A minibinder against an AraC-type domain from Photobacterium damselae

The starting design was a helical minibinder of 63 residues, set against an AraC-type arabinose-binding/dimerisation domain-containing protein from Photobacterium damselae. All structures and binding effects described here were computed, not measured.

Target sequence: MKHAIEFTHHNHPFLHVGSRKKSTHSFFIVVEKGAVLVRLGKNEHLVSAGTGFWLPFDCLHALTALPGTNYYQVDFSIRLTTAVCSHAGFFKVTPLIAALLDELSQTASEQHQWEGPEGRILKVLADKAAQLKVSTKTLSPALAERHHSALTLILNGSKITENSDIKAIESVFNQSVKELESCMLMREAIRLQRSGRKLAQIATELSVPETLLNTLALPILGKPL

Starting binder: MTKEEAREKLFYELNQYLDYDEKDFNFMMSEKKTEEELRERLKDIDDPPMVEYLIELYNIVMS

Predicted starting complex, target first:
């Protein structure tokens, strides 16, 4: 890290499947548009637009950004003496936090100066981070609990059929369940590829034609598989 | 440690770091990779002491 606190604005027009890794510093994300899936152990948490998620340093996690997702990230050095939450989880994005992040986004992160206005905003965000109330008691605060089993099924690559589940999930993701299912298929294809499988083996394991994977790659990944 | 103990520990860590299931693990073991090839497979693990530990476990299993 260049400074004790750093701001990044992430823009993902295509599906971005982050590798599982341990954080070298604590950070939070706030989703501006779209959704980020935060994998912690065997649970996957849906961080939808307007929602924040905290990750402490040394937390093993993976991030998936769905196509058309923009989010803010603020990284806090472990050298900071400010007490911060040691547990991962959702937090409420207050109007102040939202306004501070929006202000930081007006200037390219490369131009942010630690001894200037941006550094002062970042220090206020550190004070707010120390006050966060963080919870993992829900998979998604934006989705009613009765739909969480269906959400889990889709995120694990299964299809769902209940109309009420479909409508609720489509409302949160602002895209069709079929599009989301295709994204999850391609995420699993990427995982298999990273494990050393070739396209033919991937198609066999997923029980789909190679041509389907090739057809989906450009619109979902922005590149071949 | 025994080969079986090393195999169990290796699978556990690959499941944690690379999200391997049994099929993924068995596939990797069947490839019989050299150390250089194994390091390439493990390149997404940003934890050098863990990578060295995984290589040690792999060598025990394949010995």
């Amino acid at each position: 890290m260049k400074h004790a606190i750093e701001f990044t604005h992430h823009n993902h027009p295509f599906l971005h499947v982050g590798s599982r890794k341990k954080s070298t510093h604590s950070f939070f994300i706030v989703v501006e548009k779209g959704a980020v899936l935060v994998r912690l152990g065997k649970n996957e948490h849906l961080v939808s637009a307007g929602t924040g998620f905290w990750l402490p340093f040394d937390c093993l996690h993976a991030l998936t950004a769905l196509p058309g997702t923009n989010y803010y990230q603020v990284d806090f050095s472990i050298r900071l003496t400010t007490a911060v939450c040691s547990h991962a989880g959702f937090f409420k994005v207050t109007p102040l936090i939202a306004a501070l992040l929006d202000e930081l986004s007006q200037t390219a992160s490369e131009q942010h100066q630690w001894e200037g206005p941006e550094g002062r905003i970042l220090k206020v965000l550190a004070d707010k981070a120390a006050q966060l109330k963080v919870s993992t008691k829900t998979l998604s605060p934006a989705l009613a609990e009765r739909h969480h089993s269906a959400l889990t099924l889709i995120l694990n690559g299964s299809k769902i059929t209940e109309n009420s589940d479909i409508k609720a999930i489509e409302s949160v993701f602002n895209q069709s369940v079929k599009e989301l299912e295709s994204c999850m298929l391609m995420r699993e294809a990427i995982r298999l590829q990273r494990s050393g499988r070739k396209l033919a083996q991937i198609a066999t394991e997923l029980s789909v034609p190679e041509t389907l994977l090739n057809t989906l790659a450009l619109p979902i990944l922005g590149k071949p598989l | 440690m025994t080969k079986e103990e090393a195999r169990e520990k290796l699978f556990y860590e690959l499941n944690q770091y690379l999200d391997y299931d049994e099929k993924d693990f068995n596939f990797m073991m069947s490839e019989k990779k050299t150390e250089e090839e194994l390091r390439e497979r493990l390149k997404d693990i940003d934890d050098p002491p863990m990578v060295e530990y995984l290589i040690e476990l792999y060598n025990i299993v394949m010995s």

The binder faced a surface rich in positive charge. Its D19 formed salt bridges with target R20 and R39, and its D24 with R191 and R197. Binder Y17 rested on target L60 and binder D44 on S19, while binder Y20, F27 and R41 covered the target stretch from S195 to R197. Each trial mutated the current lead, initially this design, and was compared with it.

In trial 1, K23->E with I60->E ranked far worse. Binder K23, in helix 2, had only grazed target R197 and E205, and I60, in helix 4, had no steady target contact. The variant could not be placed reliably. Those sparse contacts do not explain the loss, though a charge replacing isoleucine may have disturbed the binder's fold.

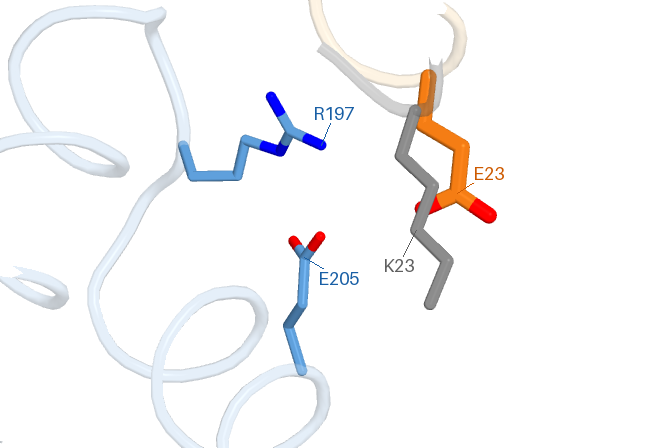
K23->E near target R197 and E205, with the old side chain gray, the new one orange and target residues blue. Dashes in these pictures mark polar contacts in a single prediction; only those that persist from model to model count as bonds in the text.

Trial 2, D44->Y, gave a far better predicted binder. This loop position had leaned on target S19; tyrosine made a backbone hydrogen bond to S19 and lay against R194. An aromatic ring offers a broad face to arginine's long side chain, which may explain the gain. Elsewhere, binder Y17 met target R20, binder R41 reached G196, and binder D46 gained a salt bridge with K21. The variant became the current lead.

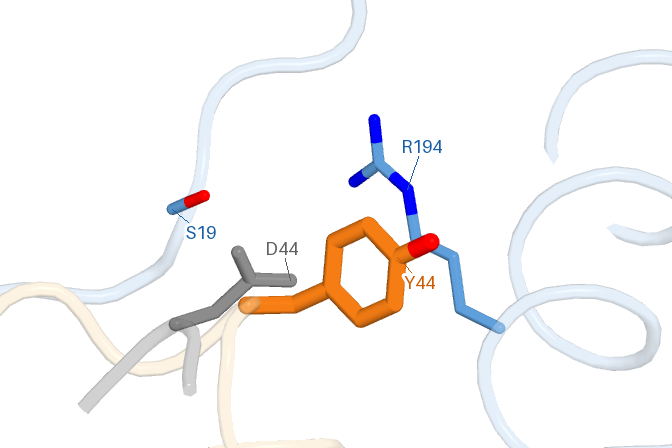
D44->Y with target S19 and R194.

With D46->A in trial 3, predicted binding was far weaker. The loop aspartate had paired with target K21, and without it no dependable pose emerged. Alanine has neither the charge nor the reach to keep that pairing.

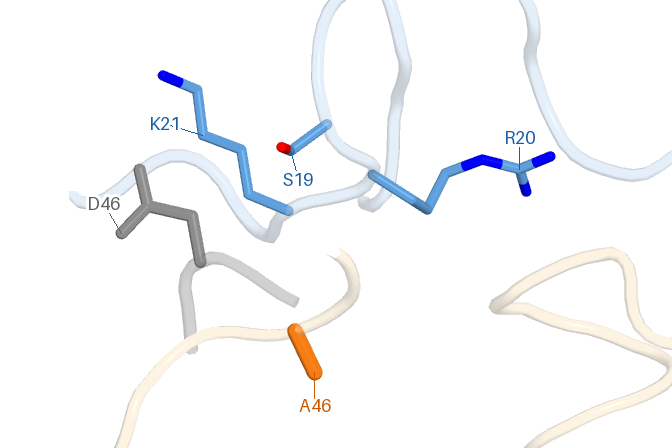
D46->A laid onto the earlier design's pose, beside target S19, R20 and K21.

Trial 4, Y20->F, scored far below the current lead. The binder's loop tyrosine had rested against target S195, and the variant's placement was uncertain. Phenylalanine lacks only the hydroxyl, so that group appeared to matter, although the contacts did not show why.

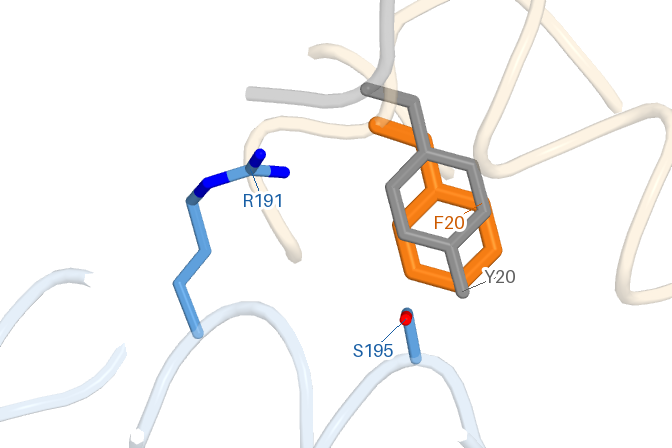
Y20->F with target R191 and S195.

Trial 5 combined D19->Q and M50->I and ranked worse. In its loop, binder D19 had formed salt bridges with target R20, R39 and K42. Neutral glutamine kept a backbone hydrogen bond to R191 and touched R39, but lost the bridges. Binder N15, Y17 and D46 also lost interactions. Position 50, in helix 4, had no steady target contact either way, so the missing charge was the likelier cause, though it was not isolated.

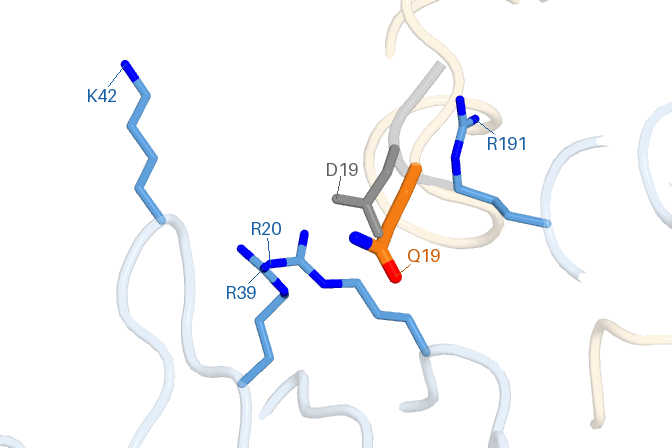
D19->Q among target R20, R39, K42 and R191.

In trial 6, Q16->N with D46->E was predicted to boost binding. Position 16, in helix 1, kept its backbone hydrogen bond to target R20. Glutamate at 46 gave up the salt bridge with target K21 but stayed against it, hydrogen bonded to S19, and paired backbone to backbone with R20. Binder Y44 also traded its bond with S19 for one with the R20 backbone. The loop may have fitted more snugly, but neither mutation could be credited alone. Both were carried into the current lead.

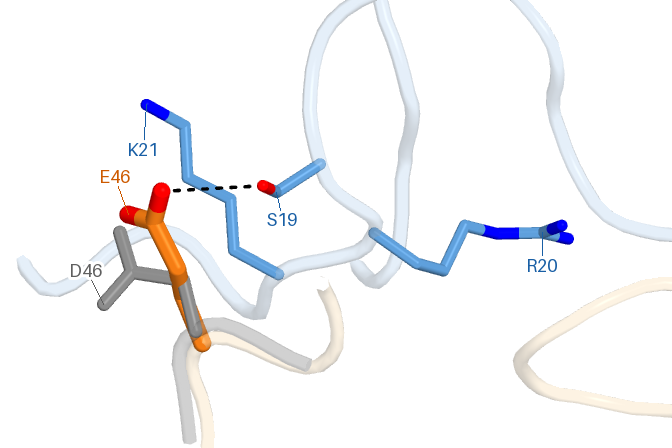
D46->E with target S19, R20 and K21.

Trial 7 paired K23->E with E46->W and produced a far poorer predicted binder. Binder K23 had merely brushed target R197, whereas E46 had engaged S19, R20 and K21. No reliable pose was found. Bulky tryptophan may not have suited that polar site, but K23->E could also have contributed.

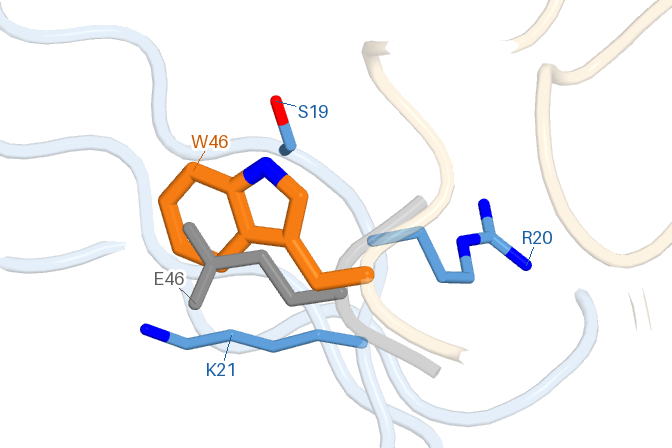
E46->W with target S19, R20 and K21.

N16->W and D19->V, together in trial 8, ranked far worse. Binder N16 had bonded to target R20, and D19 had sat among R20, R39 and K42. The variant had no trustworthy placement. Valine cannot form salt bridges and tryptophan may have crowded the site, but their effects could not be separated.

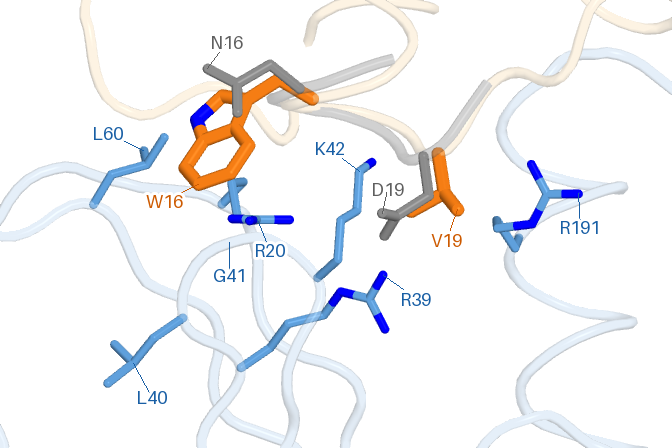
N16->W and D19->V laid onto the earlier design's pose, near target R20, R39, K42, L60 and R191.

Trial 9, Y20->I, was predicted to diminish binding greatly. The ring that had lain on target S195 gave way to a branched aliphatic side chain, and the pose became uncertain. Alongside the phenylalanine result, this suggested that hydrophobicity alone was not enough here.

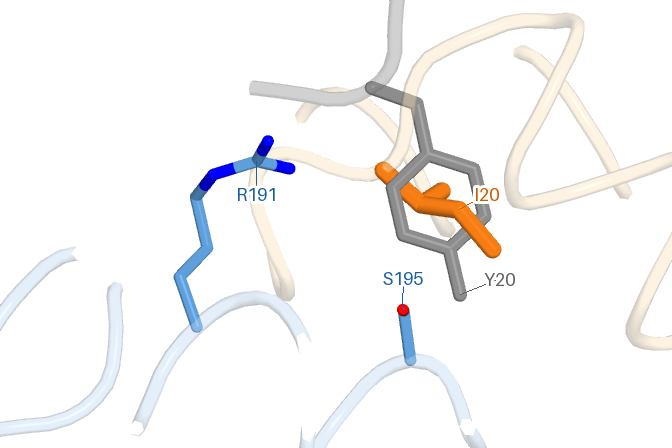
Y20->I with target R191 and S195.

In trial 10, Y20->H plus F27->Q scored far below the current lead. Binder Y20 had covered target S195, and F27, in helix 2, had spread over G196, R197 and Q201. The variant could not be positioned with confidence, perhaps because smaller, more polar side chains covered this stretch poorly.

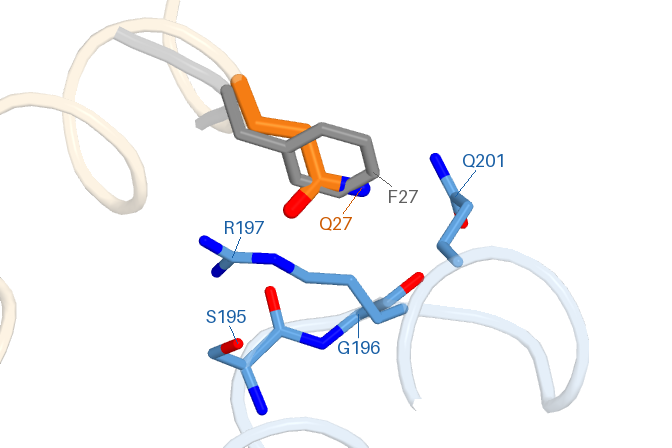
F27->Q with target S195, G196, R197 and Q201.

Trial 11 made the reversions N16->Q and Y44->D, and predicted binding was far weaker. Glutamine lost the backbone bond to target R20, only skimming R20 and L60. Aspartate hydrogen bonded to target S19 in place of tyrosine's contacts with R20 and R194. Binder N15, Y17 and R41 lost contacts too, suggesting a wider loosening.

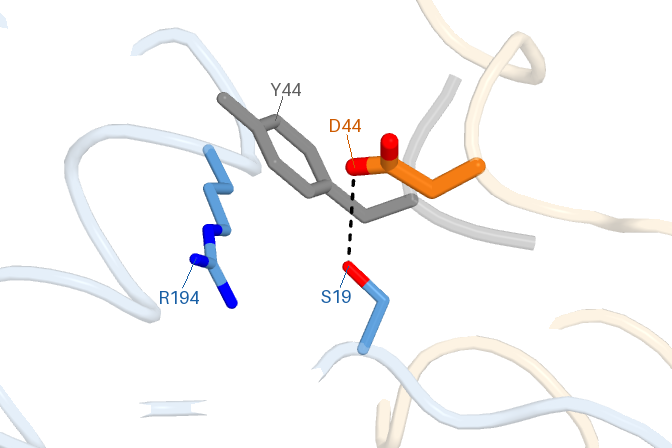
Y44->D with target S19 and R194.

Y44->H, in trial 12, ranked far worse. Histidine still lay against target R194, but neither it nor binder E46 paired with the R20 backbone, and binder Y17 lost touch with R20. The smaller ring seemed unable to hold the loop as tyrosine had.

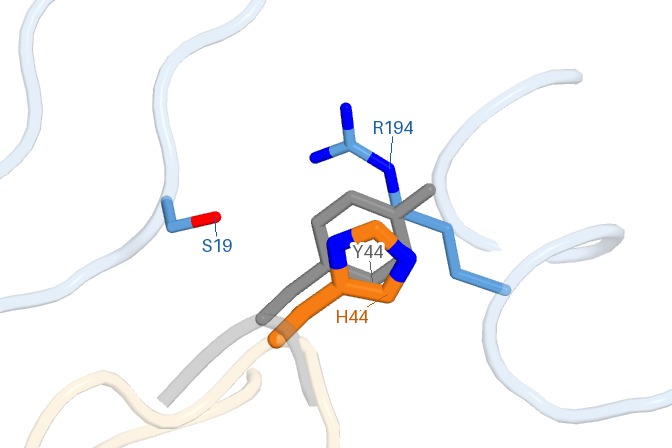
Y44->H with target S19 and R194.

Trial 13, N16->D, yielded a far poorer predicted binder. The backbone bond to target R20 survived, and binder K23 gained contact with E205. However, binder Y17 lost its contact with R20, Y44 its backbone bond to R20, and R41 its contact with G196. Aspartate is nearly asparagine's shape, so the added charge probably shifted the fit, even on this positive surface.

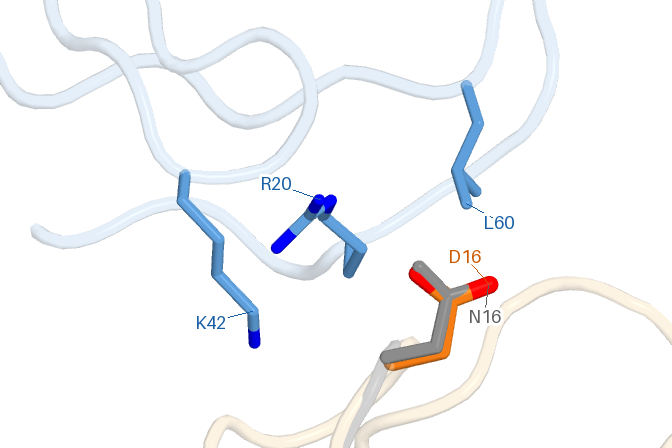
N16->D with target R20, K42 and L60.

In trial 14, F27->L with Y44->D was predicted to diminish binding sharply. The pair removed one ring from target G196, R197 and Q201 and another from R194, leaving no credible pose. Leucine's share of the loss remained unknown.

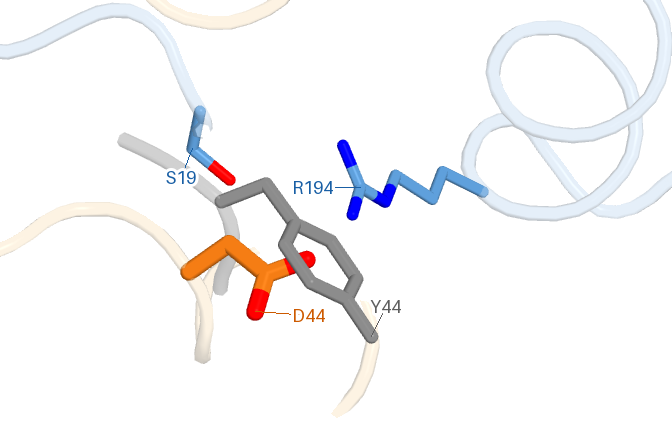
Y44->D beside target S19 and R194.

Trial 15 made Y44->D alone and scored far below the current lead. Aspartate formed a salt bridge with target R194 and a backbone bond to S19. Yet both binder positions 44 and 46 lost their pairing with the R20 backbone, E46 lost its bond to S19, and Y17 left R20. The new charge pair apparently could not replace the network that tyrosine supported.

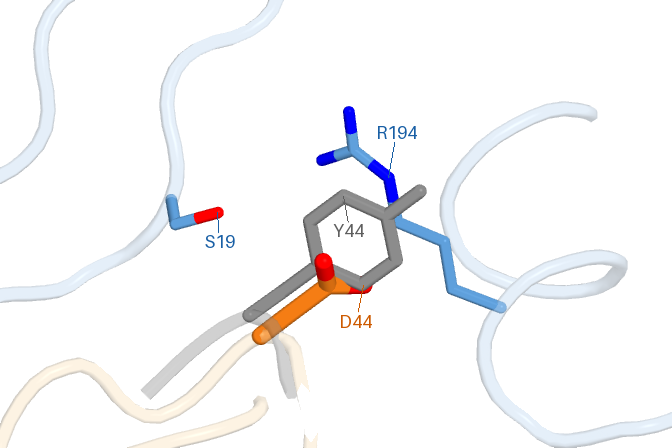
Y44->D near target S19 and R194.

With Y17->E in trial 16, predicted binding was far weaker. This helix 1 tyrosine had nestled against target R20 and L60, and the variant could not be placed reliably. Glutamate might complement arginine, but it was probably a poor partner for nonpolar leucine.

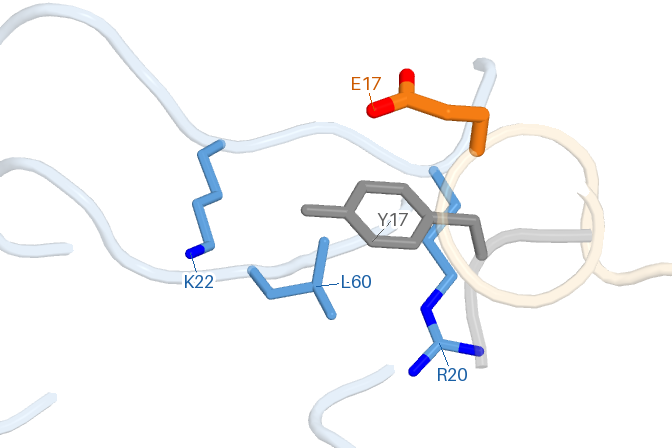
Y17->E with target R20, K22 and L60.

Trial 17, D19->W, ranked far worse. Tryptophan lay across target R20, R39 and A62 and kept the backbone bond to R191, but the salt bridges vanished, as did binder N15's backbone bond to K42. Added surface seemed a poor substitute for negative charge.

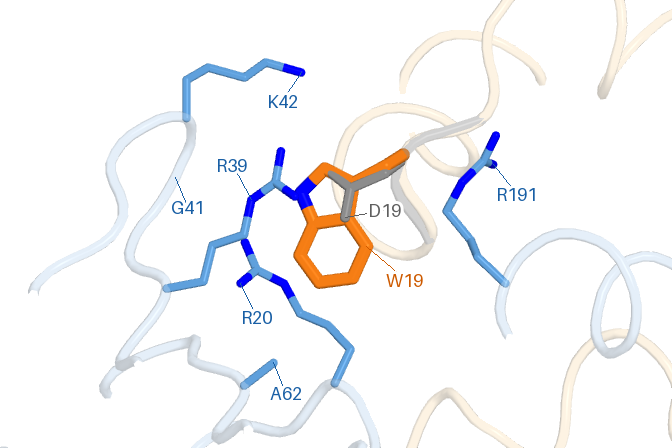
D19->W among target R20, R39, K42, A62 and R191.

The best design overall came from trial 6 and carried Q16->N, D44->Y and D46->E. It ranked far better than the start, and its interface was predicted with confidence.

Final binder: MTKEEAREKLFYELNNYLDYDEKDFNFMMSEKKTEEELRERLKYIEDPPMVEYLIELYNIVMS

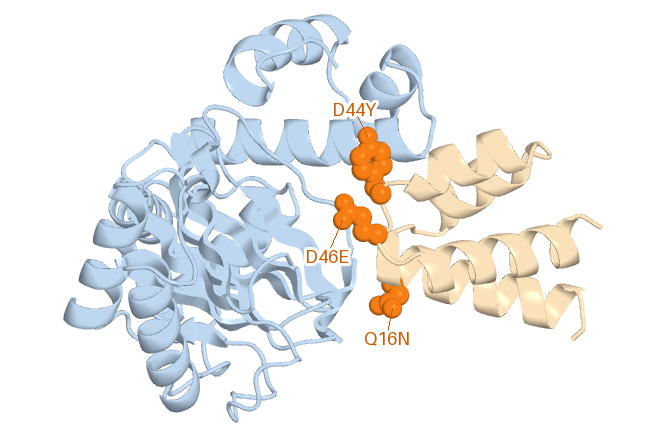
The final complex, with the target pale blue, the binder pale orange and side chains that differ from the start as orange spheres.

Against this target, the predictions favored acids at particular binder positions: aspartate at 19 among target R20, R39 and K42, and an acid at 46 beside S19 to K21, best as glutamate together with asparagine at 16. They also favored tyrosine at 44 against target R194, at 17 against R20 and L60, and at 20 against S195. Binder F27 covered target G196, R197 and Q201 but was only changed alongside other mutations, while binder N15, D24 and R41 made polar contacts that were never tested.

The predictions argued against neutralizing position 19, trimming 46 to alanine, or replacing those tyrosines, even with another ring at 20 or 44. They also disfavored acids at 16, 17 and 44. On this positive surface, negative charge was favored only in specific places, alongside aromatic contacts and backbone hydrogen bonds to target R20.